Student: The target is an AraC family transcriptional regulator from Paenibacillus: MNLDYRERIDKVIAYIEEHSSQPLKLDTLAEISHFSKFHFSRIFTAMVGVTPMAFVNRKRIQHSLVLLTETNKTILEVAGQSGFESVSVFNAHFKRYYGCTPGR

The starting binder is: MSLKEFIMKEFGVSEKTAEKAAKNLEKYGLSKEILKEILPDKSPREQLKKYAKVFSKLDDKKARALGKAVDEIEKQ

All structures and binding outcomes here are computed predictions, and none has been measured.

The first variant is K49→R, in binder helix 4, where the lysine rests on the target's T69 and hydrogen-bonds to its N72. What happens?

Tutor: Predicted affinity is higher, so this becomes the baseline. Arginine keeps those contacts and adds hydrogen bonds to the backbone of target T69 and T71, while binder A52 meets target L65. The guanidinium group probably helps by donating hydrogen bonds in several directions.

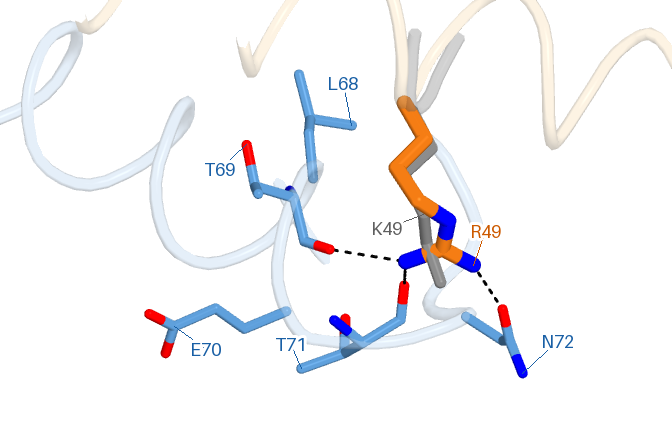
K49→R beside target T69, T71 and N72, with the old side chain gray, the new one orange and target residues blue. Each close-up shows one of several predicted models, with close polar atoms joined by dashes; the discussion ignores those that don't recur across predictions.

Student: What about R49→S, replacing the arginine that now bonds to target T69, T71 and N72?

Tutor: Computed binding goes down sharply, and no reliable bound arrangement emerges. Serine can hydrogen-bond, but is presumably too short to reach these partners.

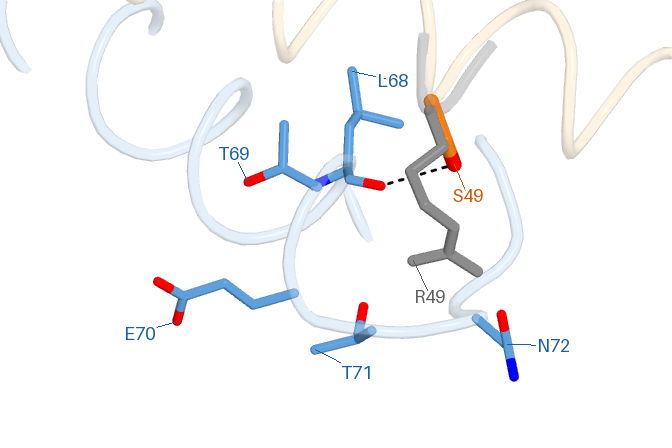
R49→S near target T69, T71 and N72.

Student: Also in helix 4, binder F55 lies against target L65, F94 and C100. How does F55→Y fare?

Tutor: The predicted effect is strongly negative. Tyrosine keeps those neighbors and also touches target Y98, so the contacts alone don't explain it. Its hydroxyl may be costly to bury in such nonpolar surroundings.

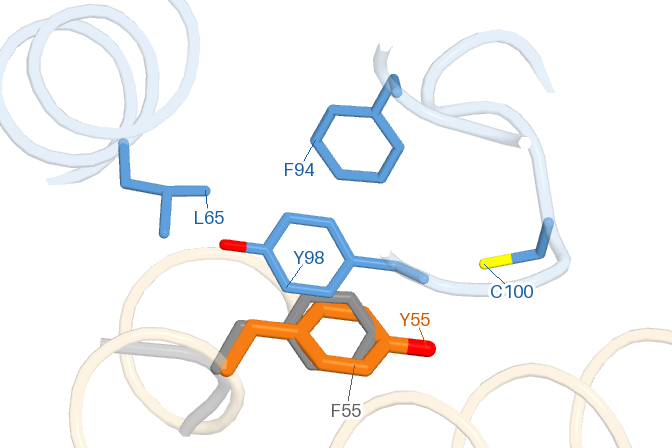
F55→Y among target L65, F94, Y98 and C100.

Student: In helix 5, binder D71 touches target C100. What does D71→R do?

Tutor: Predicted affinity is about the same, and the baseline keeps aspartate. The arginine sits near the target's K95, also positive, but water may screen the repulsion.

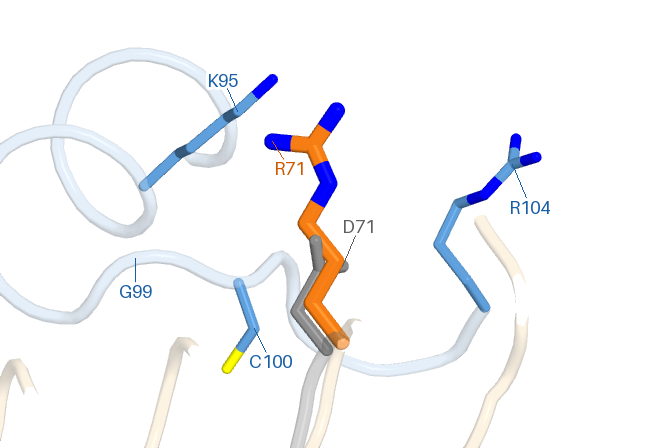
D71→R near target K95 and C100.

Student: Back in helix 4, binder K53 leans on target T69. And K53→S?

Tutor: That is expected to reduce affinity greatly, and the binder's placement becomes uncertain. Lysine's long hydrocarbon stem may cover T69 as serine cannot, though that modest contact hardly explains so large a drop.

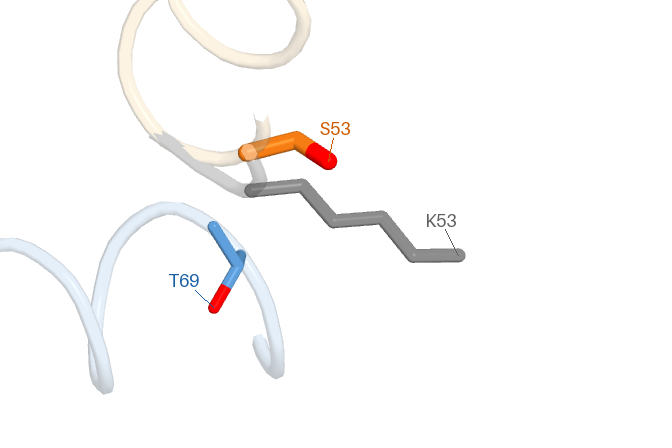
K53→S beside target T69.

Student: Binder D60, in helix 5, forms a salt bridge with target R58. What comes of D60→Y?

Tutor: Computed binding goes up, and Y60 joins R49 in the baseline. The salt bridge is gone, but tyrosine lies against target Y97 and hydrogen-bonds to its backbone. Binder V70 also meets target C100. Ring packing with a hydrogen bond seems to be worth more here than the charge pair.

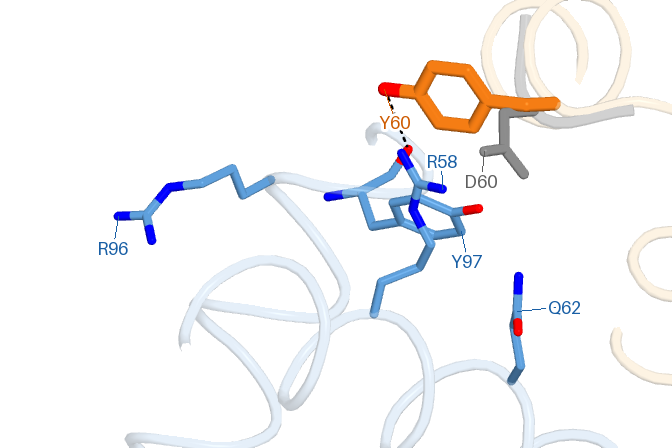
D60→Y near target R58 and Y97.

Student: One helical turn along, binder R64 hydrogen-bonds to the backbone of target R96 and Y97. What about R64→K?

Tutor: Predicted affinity is lower, so arginine stays. Lysine keeps the bond to R96 and touches target Y98, but misses the bond to Y97. Binder Y60 loses its own bond to Y97, and V70 leaves target C100. In this baseline, the cost may come from unsettling those neighbors.

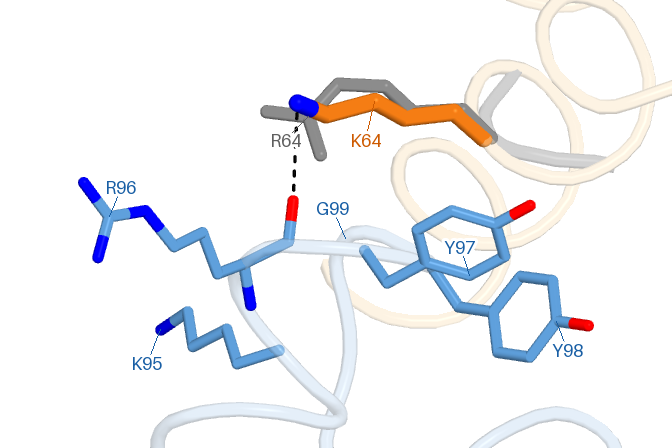
R64→K beside target R96, Y97 and Y98.

Student: Binder Y60 has both packing and a backbone hydrogen bond with target Y97. How does Y60→K do?

Tutor: The predicted effect is large and negative, with no dependable model of the complex. Lysine lacks the ring and would bring positive charge toward target R58, which may be why both tyrosine and aspartate do better.

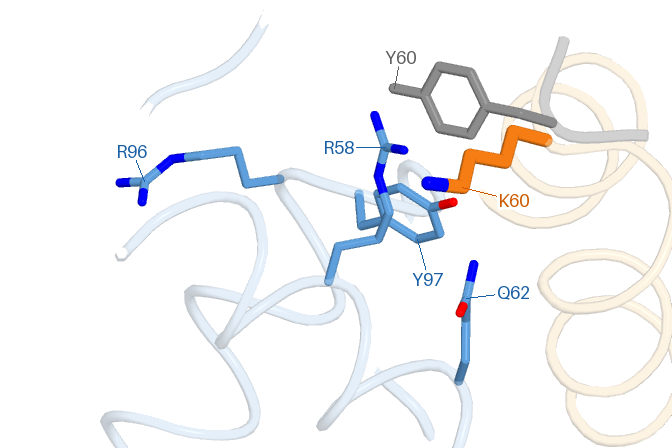
Y60→K, overlaid on the earlier design's pose, near target R58 and Y97.

Student: Binder A63, in helix 5, sits against target Y98. What happens with A63→R?

Tutor: Computed binding falls steeply, and the binder finds no convincing position. Alanine lets a helix approach closely, and there is probably no room for a long, charged side chain.

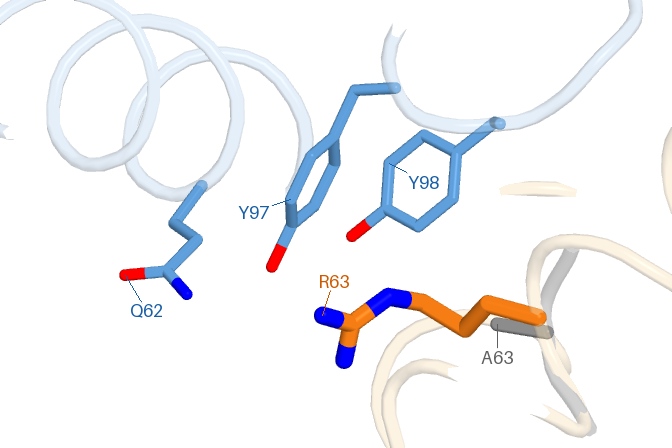
A63→R, overlaid on the earlier design's pose, beside target Y97 and Y98.

Student: In this baseline, binder F55 contacts target L65, F94, Y98 and C100. What about F55→H?

Tutor: It is expected to reduce affinity a great deal, leaving the bound arrangement unclear. Histidine is aromatic but smaller and more polar. As with tyrosine, a ring alone seems insufficient.

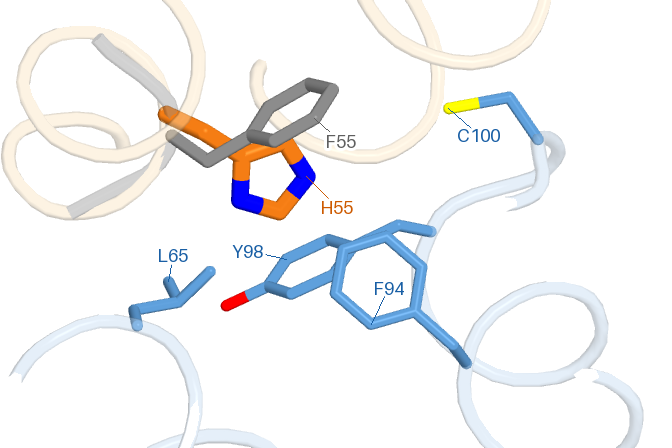
F55→H, overlaid on the earlier design's pose, among target L65, F94, Y98 and C100.

Student: What does R49→E do, given the binder arginine's hydrogen bonds to target T69, T71 and N72?

Tutor: Predicted affinity is lower, though the drop is smaller than with serine. Glutamate only grazes target L68 and T69, and cannot donate hydrogen bonds to backbone carbonyls. Nearby contacts shift: binder R45 trades packing on target N72 for I75, binder Q47 and L48 reach target P102 and F90 respectively, and binder F55 leaves target L65. These shifts apparently don't make up for the lost bonds.

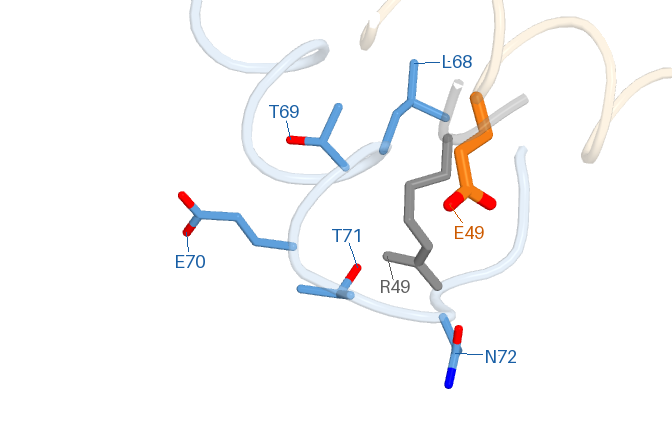
R49→E near target L68, T69, T71 and N72.

Student: And F55→Q, replacing the binder ring that lies among target L65, F94, Y98 and C100?

Tutor: Computed binding goes far down, without a trustworthy bound structure. Every replacement tried here adds polar atoms, which suggests that this patch favors a purely hydrophobic partner.

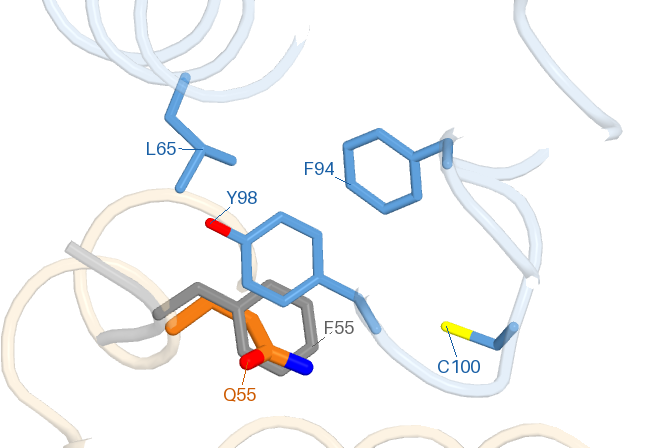
F55→Q among target L65, F94, Y98 and C100.

Student: Binder L48, in helix 4, touches target I75 and P102. How does L48→F fare?

Tutor: It is expected to enhance affinity, so the baseline now carries F48, R49 and Y60. The ring keeps both contacts and extends to target L68, F90 and F94, probably filling a hydrophobic hollow that leucine only partly occupies. Binder R45 and Q47 gain target I75 and P102 respectively, and binder R49 bonds to the target's L68 backbone. Some packing is lost, at target N72, T69 and L65.

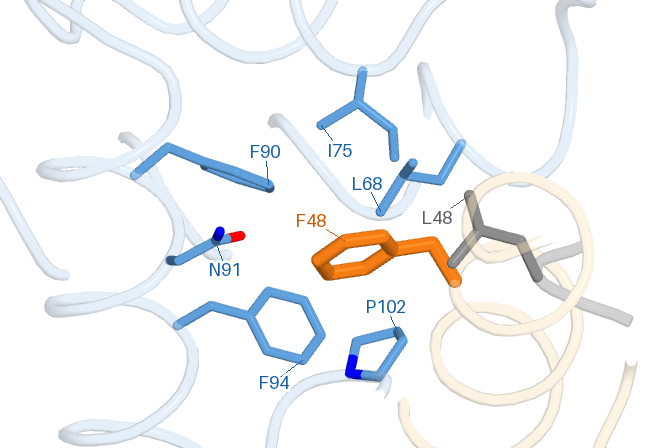
L48→F among target L68, I75, F90, F94 and P102.

Student: A turn further on, binder Y51 covers target F94, C100, T101 and P102. What about Y51→S?

Tutor: Predicted affinity is much lower, and the binder can't be placed with confidence. Serine retains a hydroxyl but has no ring, so the broad packing surface is probably what matters.

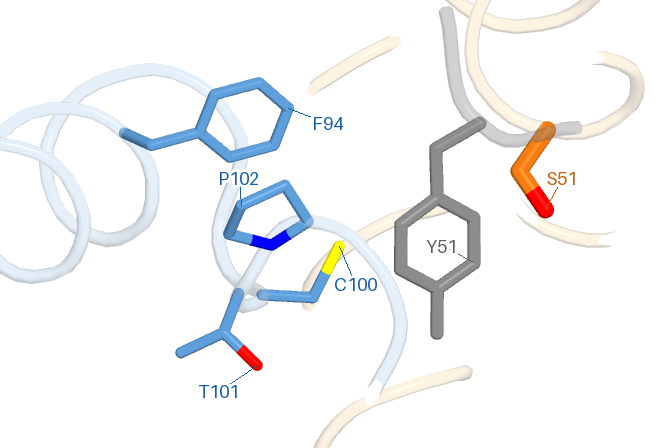
Y51→S beside target F94, C100, T101 and P102.

Student: Binder G67, in helix 5, just brushes target Y98, G99 and C100. What does G67→M do?

Tutor: The predicted effect is strongly negative. Methionine contacts C100, and binder F55 and R64 pick up target L65 and Y98 respectively. But binder Y51 loses target F94, C100 and T101. Glycine's lack of a side chain may be what lets that tyrosine settle in.

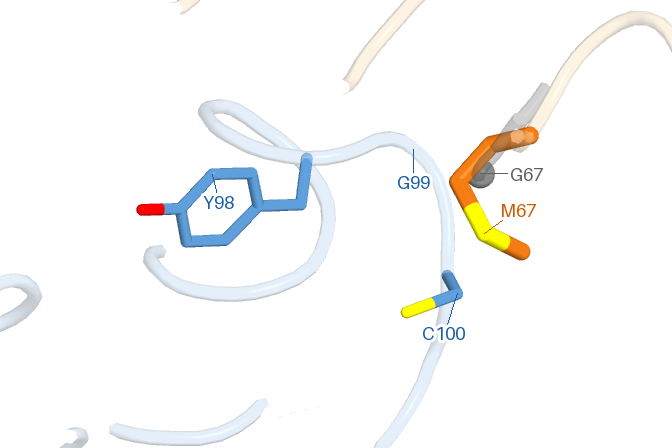
G67→M beside target Y98, G99 and C100.

Student: Early in helix 4, binder R45 hydrogen-bonds to the backbone of target L68, T71 and K73, and lies against L68, T74 and I75. And R45→P?

Tutor: Computed binding drops heavily. Proline makes no lasting contact with the target. Binder R49 shifts toward target K73, giving up hydrogen bonds to T69 and N72, and binder Y51 loses target F94. The likely cause is losing arginine's hold on the loop, though proline may also disturb the helix.

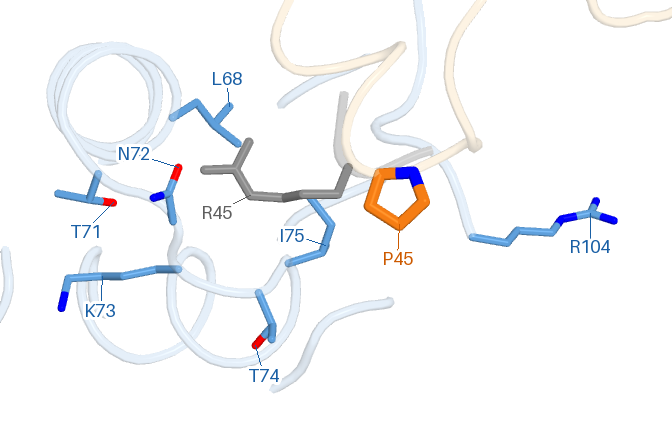
R45→P near target L68, T71, K73, T74 and I75.

Student: Binder R64 still bonds to the backbone of target R96 and Y97. What happens with R64→F?

Tutor: Predicted affinity is essentially unchanged, and the baseline keeps arginine. Phenylalanine cannot make those bonds, but rests on target Y97, Y98 and G99. The packing may roughly repay their loss.

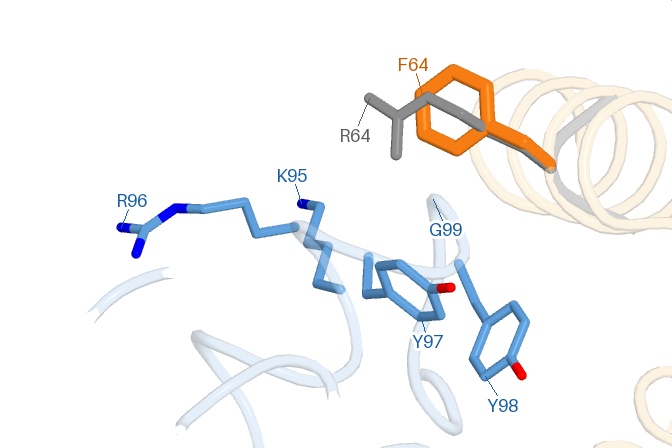
R64→F beside target R96, Y97, Y98 and G99.

Student: Binder E26, in helix 2, has no persistent contact with the target. What about E26→D?

Tutor: The predicted effect is neutral, and glutamate stays. Aspartate keeps the charge and likewise makes no lasting contact, so there is probably little for the interface to notice.

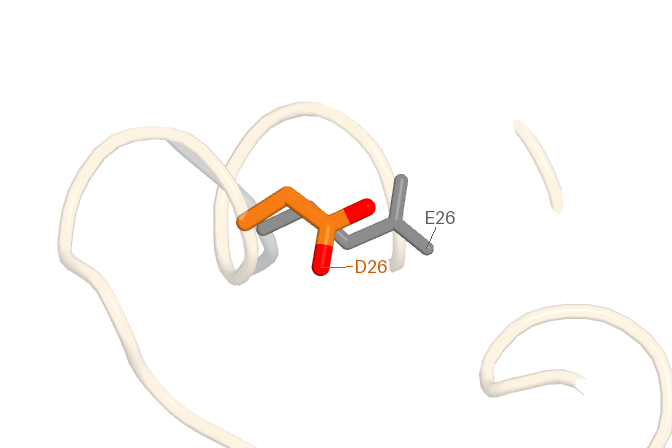
E26→D, with no target residue close enough to be drawn.

Student: How does R64→K fare in the present baseline, where the binder's arginine bonds to the backbone of target R96 and Y97?

Tutor: This time computed binding holds about level, and arginine is retained. Lysine bonds to R96 and lies along target Y97, Y98 and G99. The baseline differs from the earlier attempt only by L48→F, so firmer packing there may make position 64 more forgiving. A change's effect can depend on the rest of the design.

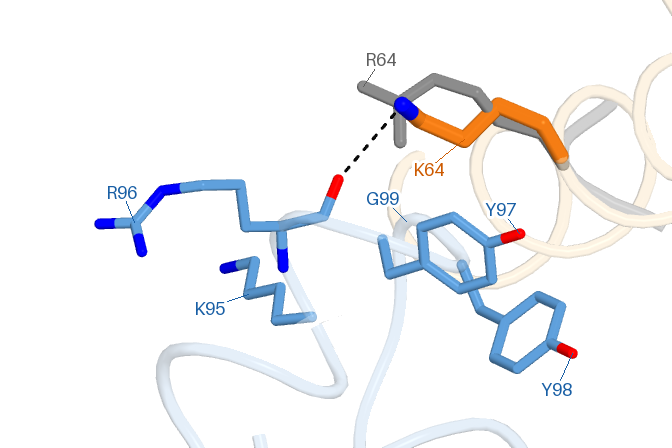
R64→K near target R96, Y97, Y98 and G99.

Student: Which design comes out best overall?

Tutor: The one with L48→F + K49→R + D60→Y. Its predicted affinity is much higher than the starting binder's, and its interface is modelled with confidence. Its sequence is: MSLKEFIMKEFGVSEKTAEKAAKNLEKYGLSKEILKEILPDKSPREQFRKYAKVFSKLDYKKARALGKAVDEIEKQ

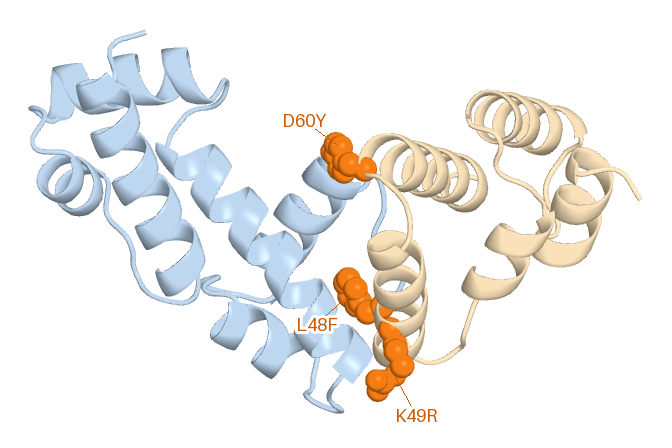
The whole final complex, with the target pale blue, the binder pale orange and the side chains that differ from the start as orange spheres.

Student: What does this target want from a binder?

Tutor: The predictions favor a hydrophobic center bordered by hydrogen bonds to the target's backbone. In binder helix 4, that means large rings: F48 against target L68, I75, F90 and F94, Y51 over target C100 to P102, and F55 against target F94 and Y98. Beside them, long hydrogen-bond donors, R45 and R49, hold the target's L68 to K73 stretch, while binder K53 covers target T69.

In helix 5, they favor tyrosine at 60 against target Y97, and very small residues at 63 and 67. Binder positions 64 and 71 look more tolerant, although aspartate at 71 pairs with target K95 in the final model.

The predictions argue against polar groups at binder position 55, short replacements at 45, 49, 51 or 53, negative charge at 49, lysine at 60, and bulk at 63 or 67.